Design review of an antibody Fv against YgaV

The target was the putative HTH-type transcriptional regulator YgaV from Desulfuromonadia: MTVEMPNEAVFRQQALILRILGHPVRLRIVAGLSGRCSCVKEIWECLGLPQAVVSQHLKVMKDNGILEARRDGTRVCYSLRNPQLAEMVKLLPLDR

The starting Fv, with heavy chain (HC) and light chain (LC) each numbered sequentially, was: VH: QVKLVESGGGVVQPGRSLRLSCEASGFTFSFQEMHWVRQAPGKGLEWVAVIMWNGRIKYYADSVKGRFTISRDNSKNTVFMQMDSLRAEDTAVYYCHRMDWVGGEMDTYWGQGTLVTVSS VL: DIQMTQSPSTLSASVGDRVTITCRASQSVYDFLAWYQQKAGKAPKLLIYKASNLQSGVPSRFSGSGSETDFTLTISSLQPDDVATYYCQQYKNPRETFGQGTKVEIK

The predicted pose of the binder on its target:
């Protein structure tokens, strides 16, 4: 097949994002984020997981461009860089 | 199709209690924070309470703190608000409400509202 | 709580006028600010999210600007269909407080 793929770098970036989301904790984080900045404490309390575990996942997602971090006083809060990821993840049959 | 349906409103005397319900459908309820917002007749919108999606974190407006309790049952896709020690100033239409990303943009969903009237 | 203060409370203008409504937060909300339009007997309708993003289906005469604590909703050319009460709302944190509202009327 000789069809040239437009935006090959974009497809590689999106594939990486999907690979990163291929983790149960990170899926839950994306599915649970609203359209605002959520503080780390709210995230780990909602997940019911230790802070250290959640912070590790948040760092992975931030470093790979899935999340943005912003300071809110002494706290760090996260929001989705691309809100469509939450919409996409919610198409999965995640509630039983 | 996202749908929010409030119920439980009515006319009560001051000092009495009511329990509001909001039944949700058309989205993954267990991943959504849910809000109550009220509007007194002829007045503005007032945020009242929120419950985070697993039910552990709750916040209340100062005007209702200690008197109102928000709760949820994720198995029934329902949010509740127990309103105790009702006052005349609690008279309002109460809306169940959420914000979410739909089609790459923010959107909001409101129920039809349920009227609570507190009068002698 | 983050207090949201709208100005003016009531605004009366002619069709075609430029209308400006302001909203000030008691502390920074970054750009997590929404504007709503509410007509009598109806639920509020989202116009603007994240301070400046126009919701699809909202006329282009509406625009939003500002960040941190000071925000503006502008209607570039007021139309009869724009008679309504307008609210700002911060959603930076879960206590999603509203402004008091601005009632817009036609002279």
């Amino acid at each position: 097949m000789t069809v040239e793929m437009p935006n090959e770098a974009v497809f590689r970036q999106q594939a990486l994002i999907l690979r990163i989301l291929g983790h149960p904790v990170r899926l839950r984080i994306v599915a649970g984020l609203s359209g605002r900045c959520s503080c780390v404490k709210e995230i780990w309390e909602c997940l019911g997981l230790p802070q250290a575990v959640v912070s590790q996942h948040l760092k992975v997602m931030k470093d790979n461009g899935i999340l943005e971090a912003r300071r809110d006083g002494t706290r760090v809060c996260y929001s989705l860089r691309n809100p469509q990821l939450a919409e996409m993840v919610k198409l999965l049959p995640l509630d039983r | 199709q996202v749908k929010l349906v409030e119920s439980g409103g009515g006319v009560v005397q001051p000092g009495r209690s009511l329990r509001l319900s909001c039944e949700a459908s058309g989205f993954t309820f267990s991943f959504q924070e849910m809000h109550w917002v009220r509007q007194a007749p002829g007045k503005g919108l007032e945020w009242v309470a929120v419950i985070m999606w697993n039910g552990r974190i709750k916040y209340y407006a100062d005007s209702v703190k200690g008197r109102f309790t928000i709760s949820r049952d994720n198995s029934k896709n329902t949010v509740f608000m127990q309103m105790d020690s009702l006052r005349a100033e609690d008279t309002a239409v109460y809306y169940c409400h959420r914000m979410d990303w739909v089609g790459g943009e923010m959107d909001t969903y409101w129920g039809q509202g349920t009227l609570v009237t507190v009068s002698s | 709580d983050i207090q949201m203060t709208q100005s003016p409370s009531t605004l009366s203008a002619s069709v075609g006028d430029r209308v400006t409504i302001t909203c000030r937060a008691s502390q920074s909300v970054y750009d997590f600010l929404a504007w709503y339009q509410q007509k009598a007997g109806k639920a509020p309708k989202l116009l603007i999210y994240k301070a400046s993003n126009l919701q699809s289906g909202v006329p282009s005469r509406f625009s939003g600007s500002g960040s941190e604590t000071d925000f503006t909703l502008t209607i570039s050319s007021l139309q009869p269909d724009d008679v309504a009460t307008y609210y700002c709302q911060q959603y930076k944190n879960p206590r999603e407080t509203f402004g008091q509202g601005t009632k817009v009327e036609i002279k």

All structures were predicted, and every outcome reflects a computed assessment of the interface, not a measurement.

The first design made HC N54F. HC Asn54 had rested against target Cys46 and hydrogen-bonded to the backbone of Glu45 and Cys46. The design outperformed the start in silico and became the running best. The ring only grazed Cys46 and Leu47, while HC Arg56 gained contact with target Gly48. The polar bonds were evidently dispensable, though these light contacts did not explain the gain.

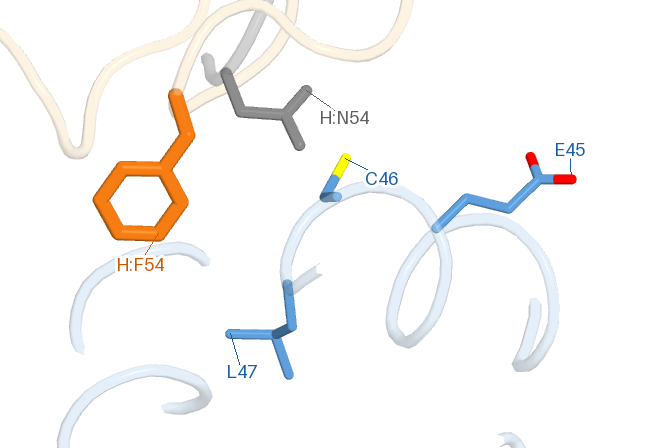
HC N54F is shown near target Glu45, Cys46 and Leu47, with the old side chain gray, the new one orange and target residues blue. Only one of the repeated predictions is pictured each time, with dashes for its possible hydrogen bonds; only those that persist from model to model count as bonds in the text.

HC I57W replaced an isoleucine lying against target Glu45 and Cys46. It was inferior by the score. Tryptophan also reached Glu42, but the salt bridge from LC Glu96 to target Arg36 disappeared. A bulky ring may have suited this acidic patch poorly.

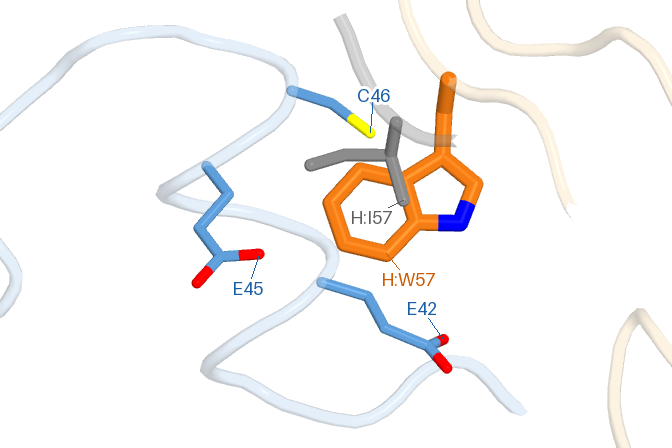
HC I57W is shown with target Glu42, Glu45 and Cys46.

HC F27A trimmed a ring that brushed target Asp95. The score was essentially unchanged, and the edit was not kept. Alanine made no lasting contact, suggesting that the ring had contributed little.

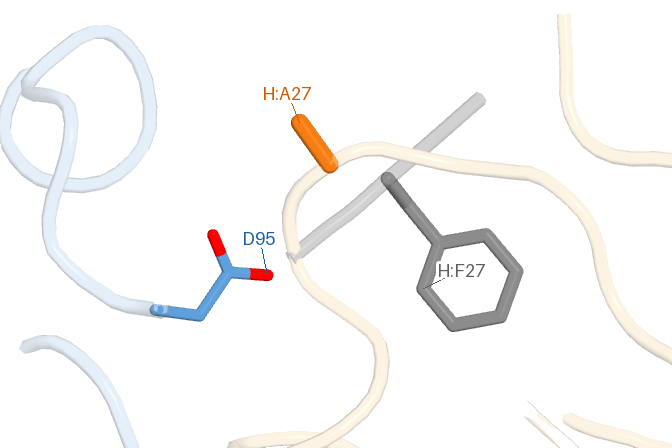
HC F27A is shown with target Asp95.

Next came HC R56Y + LC F32Q. HC Arg56 had touched target Cys46 and Gly48 and hydrogen-bonded to the Cys46 backbone, while LC Phe32 had covered target Gly35, Arg36 and Cys37. The pair underperformed badly in silico. The Fv could not be placed reliably on the target, so neither new contacts nor a responsible edit could be identified.

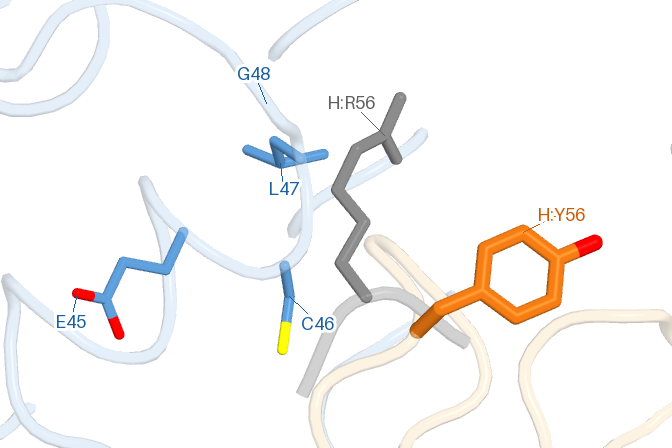
HC R56Y, laid onto the earlier design's pose, is shown with target Glu45, Cys46, Leu47 and Gly48.

HC G103R added a side chain where the backbone hydrogen-bonded to target Glu87. The design came out level with the running best and was set aside. The backbone bond persisted, and arginine formed no salt bridge despite the nearby acid.

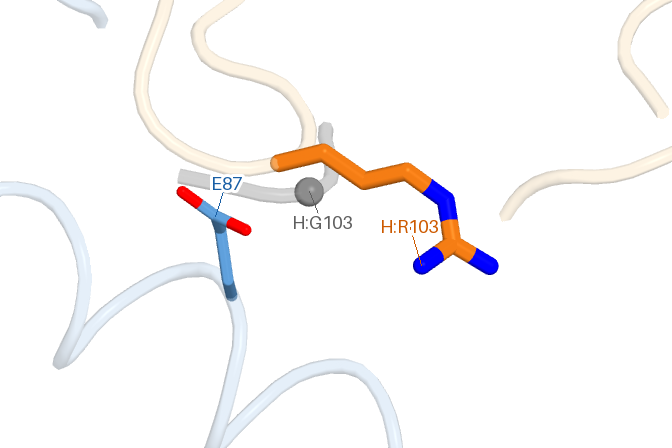
HC G103R is shown with target Glu87.

In HC I57K + LC Y30W, the isoleucine had adjoined target Glu45 and Cys46, and the tyrosine had leaned on target Arg70 and hydrogen-bonded to the Arg71 backbone. This design was superior by the score, and both edits were carried forward. HC Lys57 kept those neighbors and added a salt bridge to Glu45. LC Trp30 gave up the hydrogen bond but spread across Cys37, Arg70 and Asp72. Charge pairing and a broader ring were both plausible reasons.

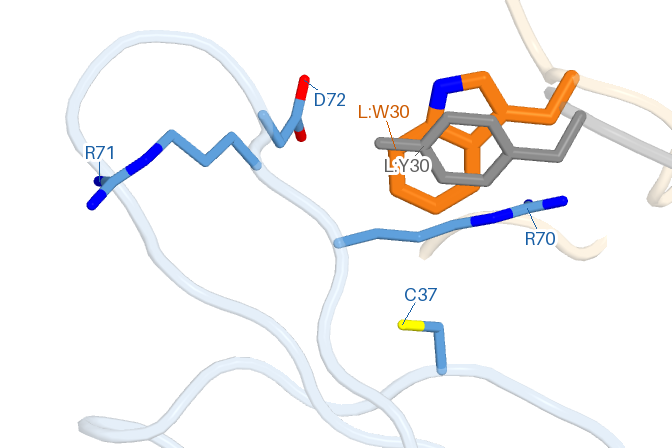
LC Y30W is shown with target Cys37, Arg70, Arg71 and Asp72.

HC F29Q changed a ring then in only glancing contact with target Asp95. It outperformed the running best in silico and took its place. Glutamine hydrogen-bonded to the backbone of target Val89 and lay against Lys90. HC Thr28, Ser30 and Gln32 also gained hydrogen bonds, to target Lys90, Asp95 and Ala31 respectively, so the whole loop may have settled more favorably.

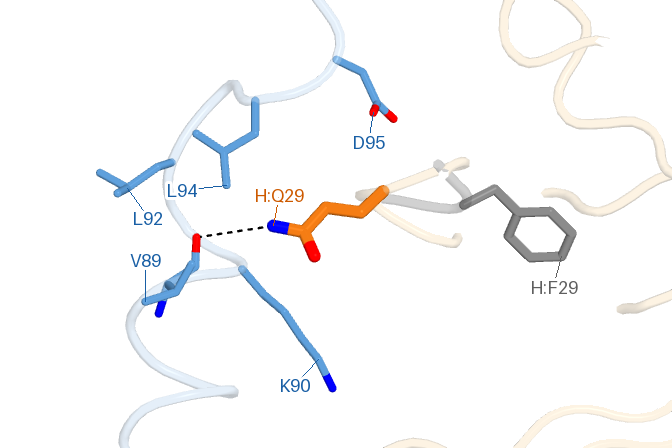
HC F29Q is shown with target Val89, Lys90, Leu92, Leu94 and Asp95, with the old binder laid onto the new pose.

HC K57W exchanged the lysine that touched target Cys46 and paired with Glu45. By the score, the result was far inferior. Tryptophan met Glu42 and Cys46, but the salt bridge vanished, and HC Met52, Phe54 and Arg56 each lost contact with part of the target. As before, bulk here probably disturbed the fit, this time also removing a complementary charge.

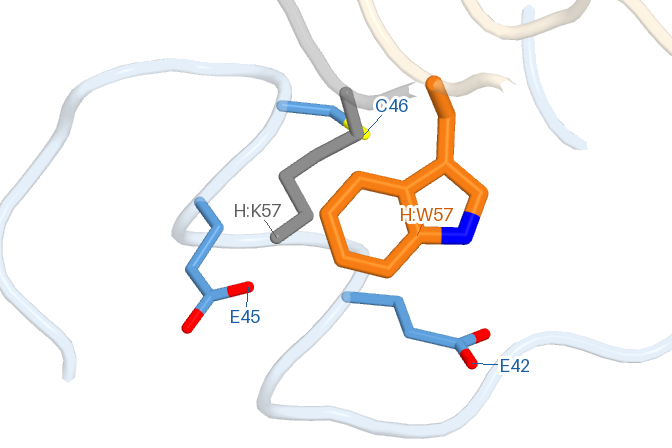
HC K57W is shown with target Glu42, Glu45 and Cys46.

HC M52A + LC D31V altered a methionine resting on target Cys46 and an aspartate salt-bridged to target Arg70. The design underperformed by a wide margin in silico. Alanine scarcely reached Cys46 and valine had no stable partner, although LC Glu68 took over the pairing with Arg70. Lost packing or the lost aspartate could each have been responsible.

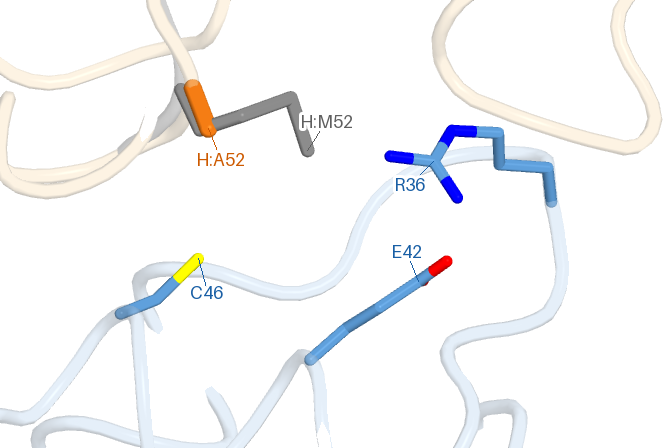
HC M52A is shown with target Arg36, Glu42 and Cys46.

HC E33S + HC Y59L replaced a glutamate salt-bridged to target Arg36 and a tyrosine skimming target Glu42. The pair proved superior by the score and became the running best. Neither new residue held a contact. However, HC Asp100 and the HC Trp101 backbone gained hydrogen bonds to target Ser34, and HC Trp101 gained another to Gln84. The smaller side chains may have let the CDR-H3 loop seat better, while LC Glu96 still paired with Arg36.

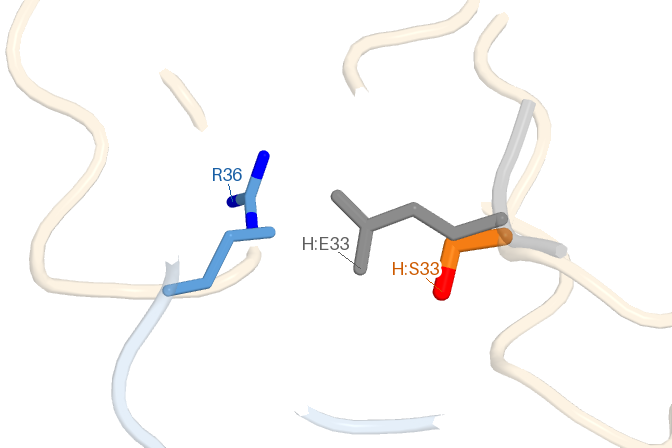
HC E33S is shown with target Arg36.

HC F54D + HC G104Y followed. The phenylalanine by now lay against target Arg28 and Leu47, and the glycine backbone hydrogen-bonded to target Glu87. In silico, the design greatly underperformed. Aspartate formed a salt bridge with Arg28 but left Leu47. Tyrosine lost the Glu87 bond and contacted Gln84, which no longer bonded to HC Trp101. The new charge pair apparently could not offset these losses.

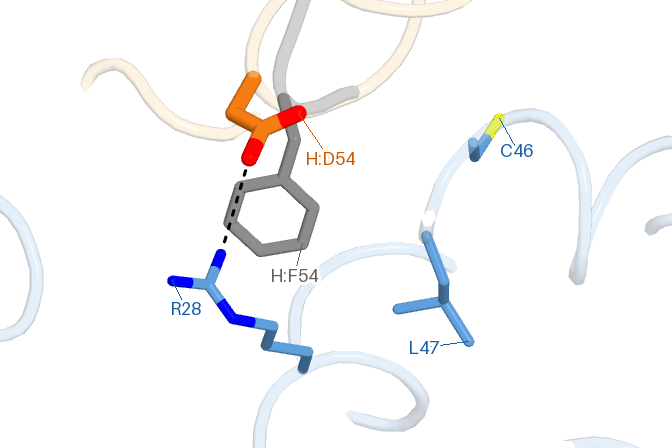
HC F54D is shown with target Arg28, Cys46 and Leu47.

HC W53E + HC G104P changed that same glycine and a tryptophan nestled among target Ile29, Gly32, Ile43, Cys46 and Leu47. This was markedly inferior by the score. Glutamate retained only Gly32. Proline, which has no backbone NH to donate, lost the Glu87 bond, and the loop's bonds to Ser34 and Gln84 also went. Either a charge in the hydrophobic pocket or a constrained loop could have explained the drop.

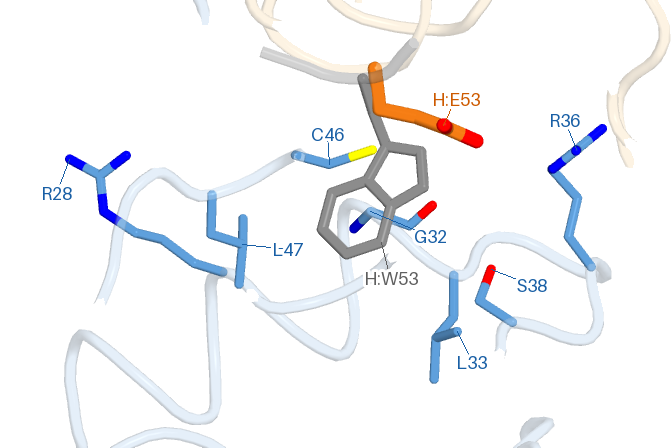
HC W53E is shown with target Arg28, Gly32, Leu33, Arg36, Ser38, Cys46 and Leu47.

In HC R56W + LC Y91F, the arginine had bordered target Gly48 and the tyrosine had rested on target Arg36. The combination underperformed heavily in silico. Tryptophan covered Cys46, Leu47 and Gly48, phenylalanine only skirted Gly35 and Arg36, and HC Trp101 switched a hydrogen bond from target Gln84 to Glu87. Both designs with an aromatic at HC 56 fared poorly, but neither isolated that edit.

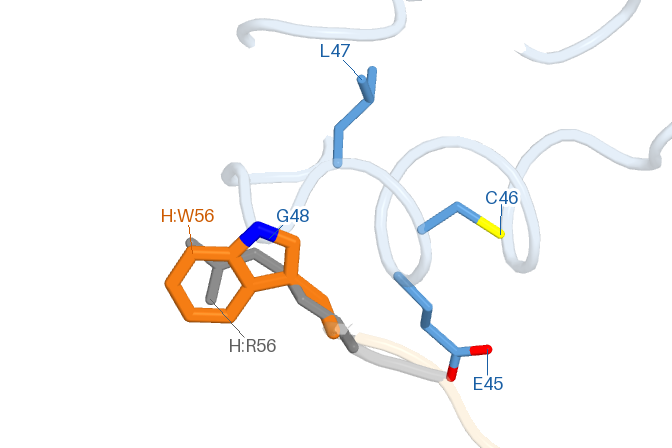
HC R56W is shown with target Glu45, Cys46, Leu47 and Gly48.

HC F31Y added a hydroxyl to a ring touching target Ala31 and Leu94. The score hardly moved, and phenylalanine stayed. Tyrosine kept Ala31 but lost Leu94, suggesting some tolerance at this nonpolar patch.

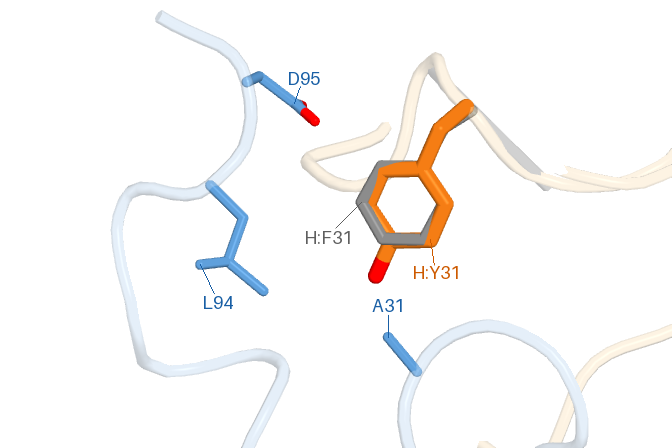
HC F31Y is shown with target Ala31, Leu94 and Asp95.

LC F32V shrank a side chain lying over target Arg36 and Cys37. It performed on a par with the running best and was not adopted. Valine made no sustained contact, and HC Asp100 lost its bonds to target Ser34 and Lys90. The contacts did not explain why this cost so little.

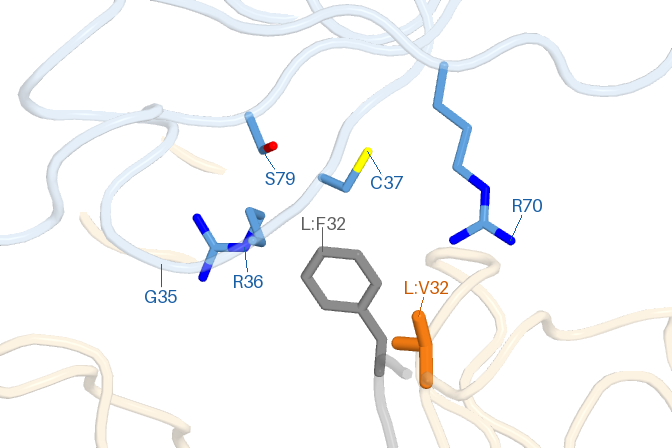
LC F32V is shown with target Gly35, Arg36, Cys37, Arg70 and Ser79.

HC G103K revisited the glycine whose backbone bonded to target Glu87. The outcome was comparable by the score, so glycine remained. Lysine, like arginine, preserved that bond without adding a salt bridge, while HC Trp101 lost its bond to target Gln84. The position seemed to contribute through its backbone.

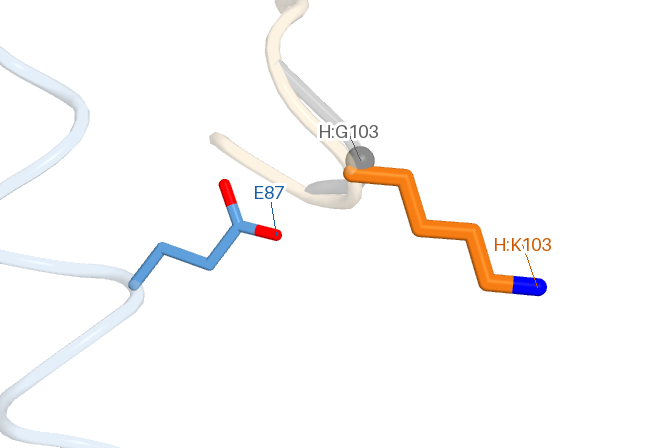
HC G103K is shown with target Glu87.

The best design overall carried HC F29Q + E33S + N54F + I57K + Y59L and LC Y30W. It had a confidently predicted interface and was far superior to the start by the score. Its sequence was: VH: QVKLVESGGGVVQPGRSLRLSCEASGFTQSFQSMHWVRQAPGKGLEWVAVIMWFGRKKLYADSVKGRFTISRDNSKNTVFMQMDSLRAEDTAVYYCHRMDWVGGEMDTYWGQGTLVTVSS VL: DIQMTQSPSTLSASVGDRVTITCRASQSVWDFLAWYQQKAGKAPKLLIYKASNLQSGVPSRFSGSGSETDFTLTISSLQPDDVATYYCQQYKNPRETFGQGTKVEIK

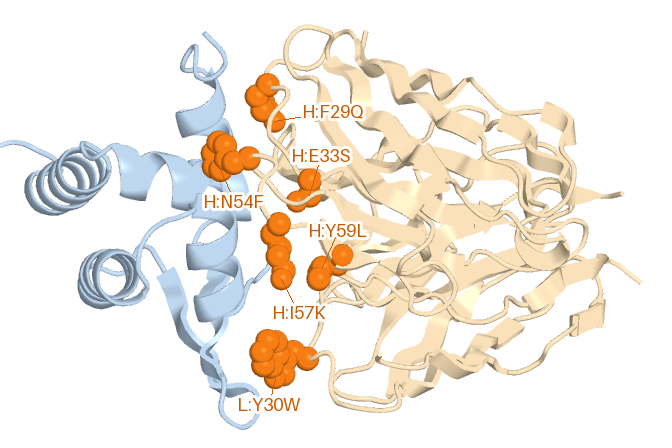
The final complex is shown with the target pale blue, the binder pale orange and side chains that differ from the start as orange spheres.

The predictions favored hydrophobic coverage of the target surface around Ile29, Cys46 and Leu47, supplied by HC Met52, Trp53 and Phe54. Around it, they favored complementary charges: HC Lys57 for target Glu45, LC Asp31 for Arg70, LC Lys92 for Asp72 and LC Glu96 for Arg36, the last two never edited. The best design also had a broad ring at LC 30, a polar side chain at HC 29, smaller residues at HC 33 and 59, and HC Trp101 and Gly104 engaging target Ser34, Gln84 and Glu87. Several of these preferences rested on paired edits and remained tentative.

The clearest thing to avoid was tryptophan at HC 57. On the weaker evidence of pairs, the predictions also disfavored acids at HC 53 or 54, aromatics at HC 56, shortening HC Met52, and replacing HC Gly104, LC Asp31 or LC Tyr91. The single edits tried at HC 27, 31 and 103 and LC 32 were tolerated but brought no predicted gain.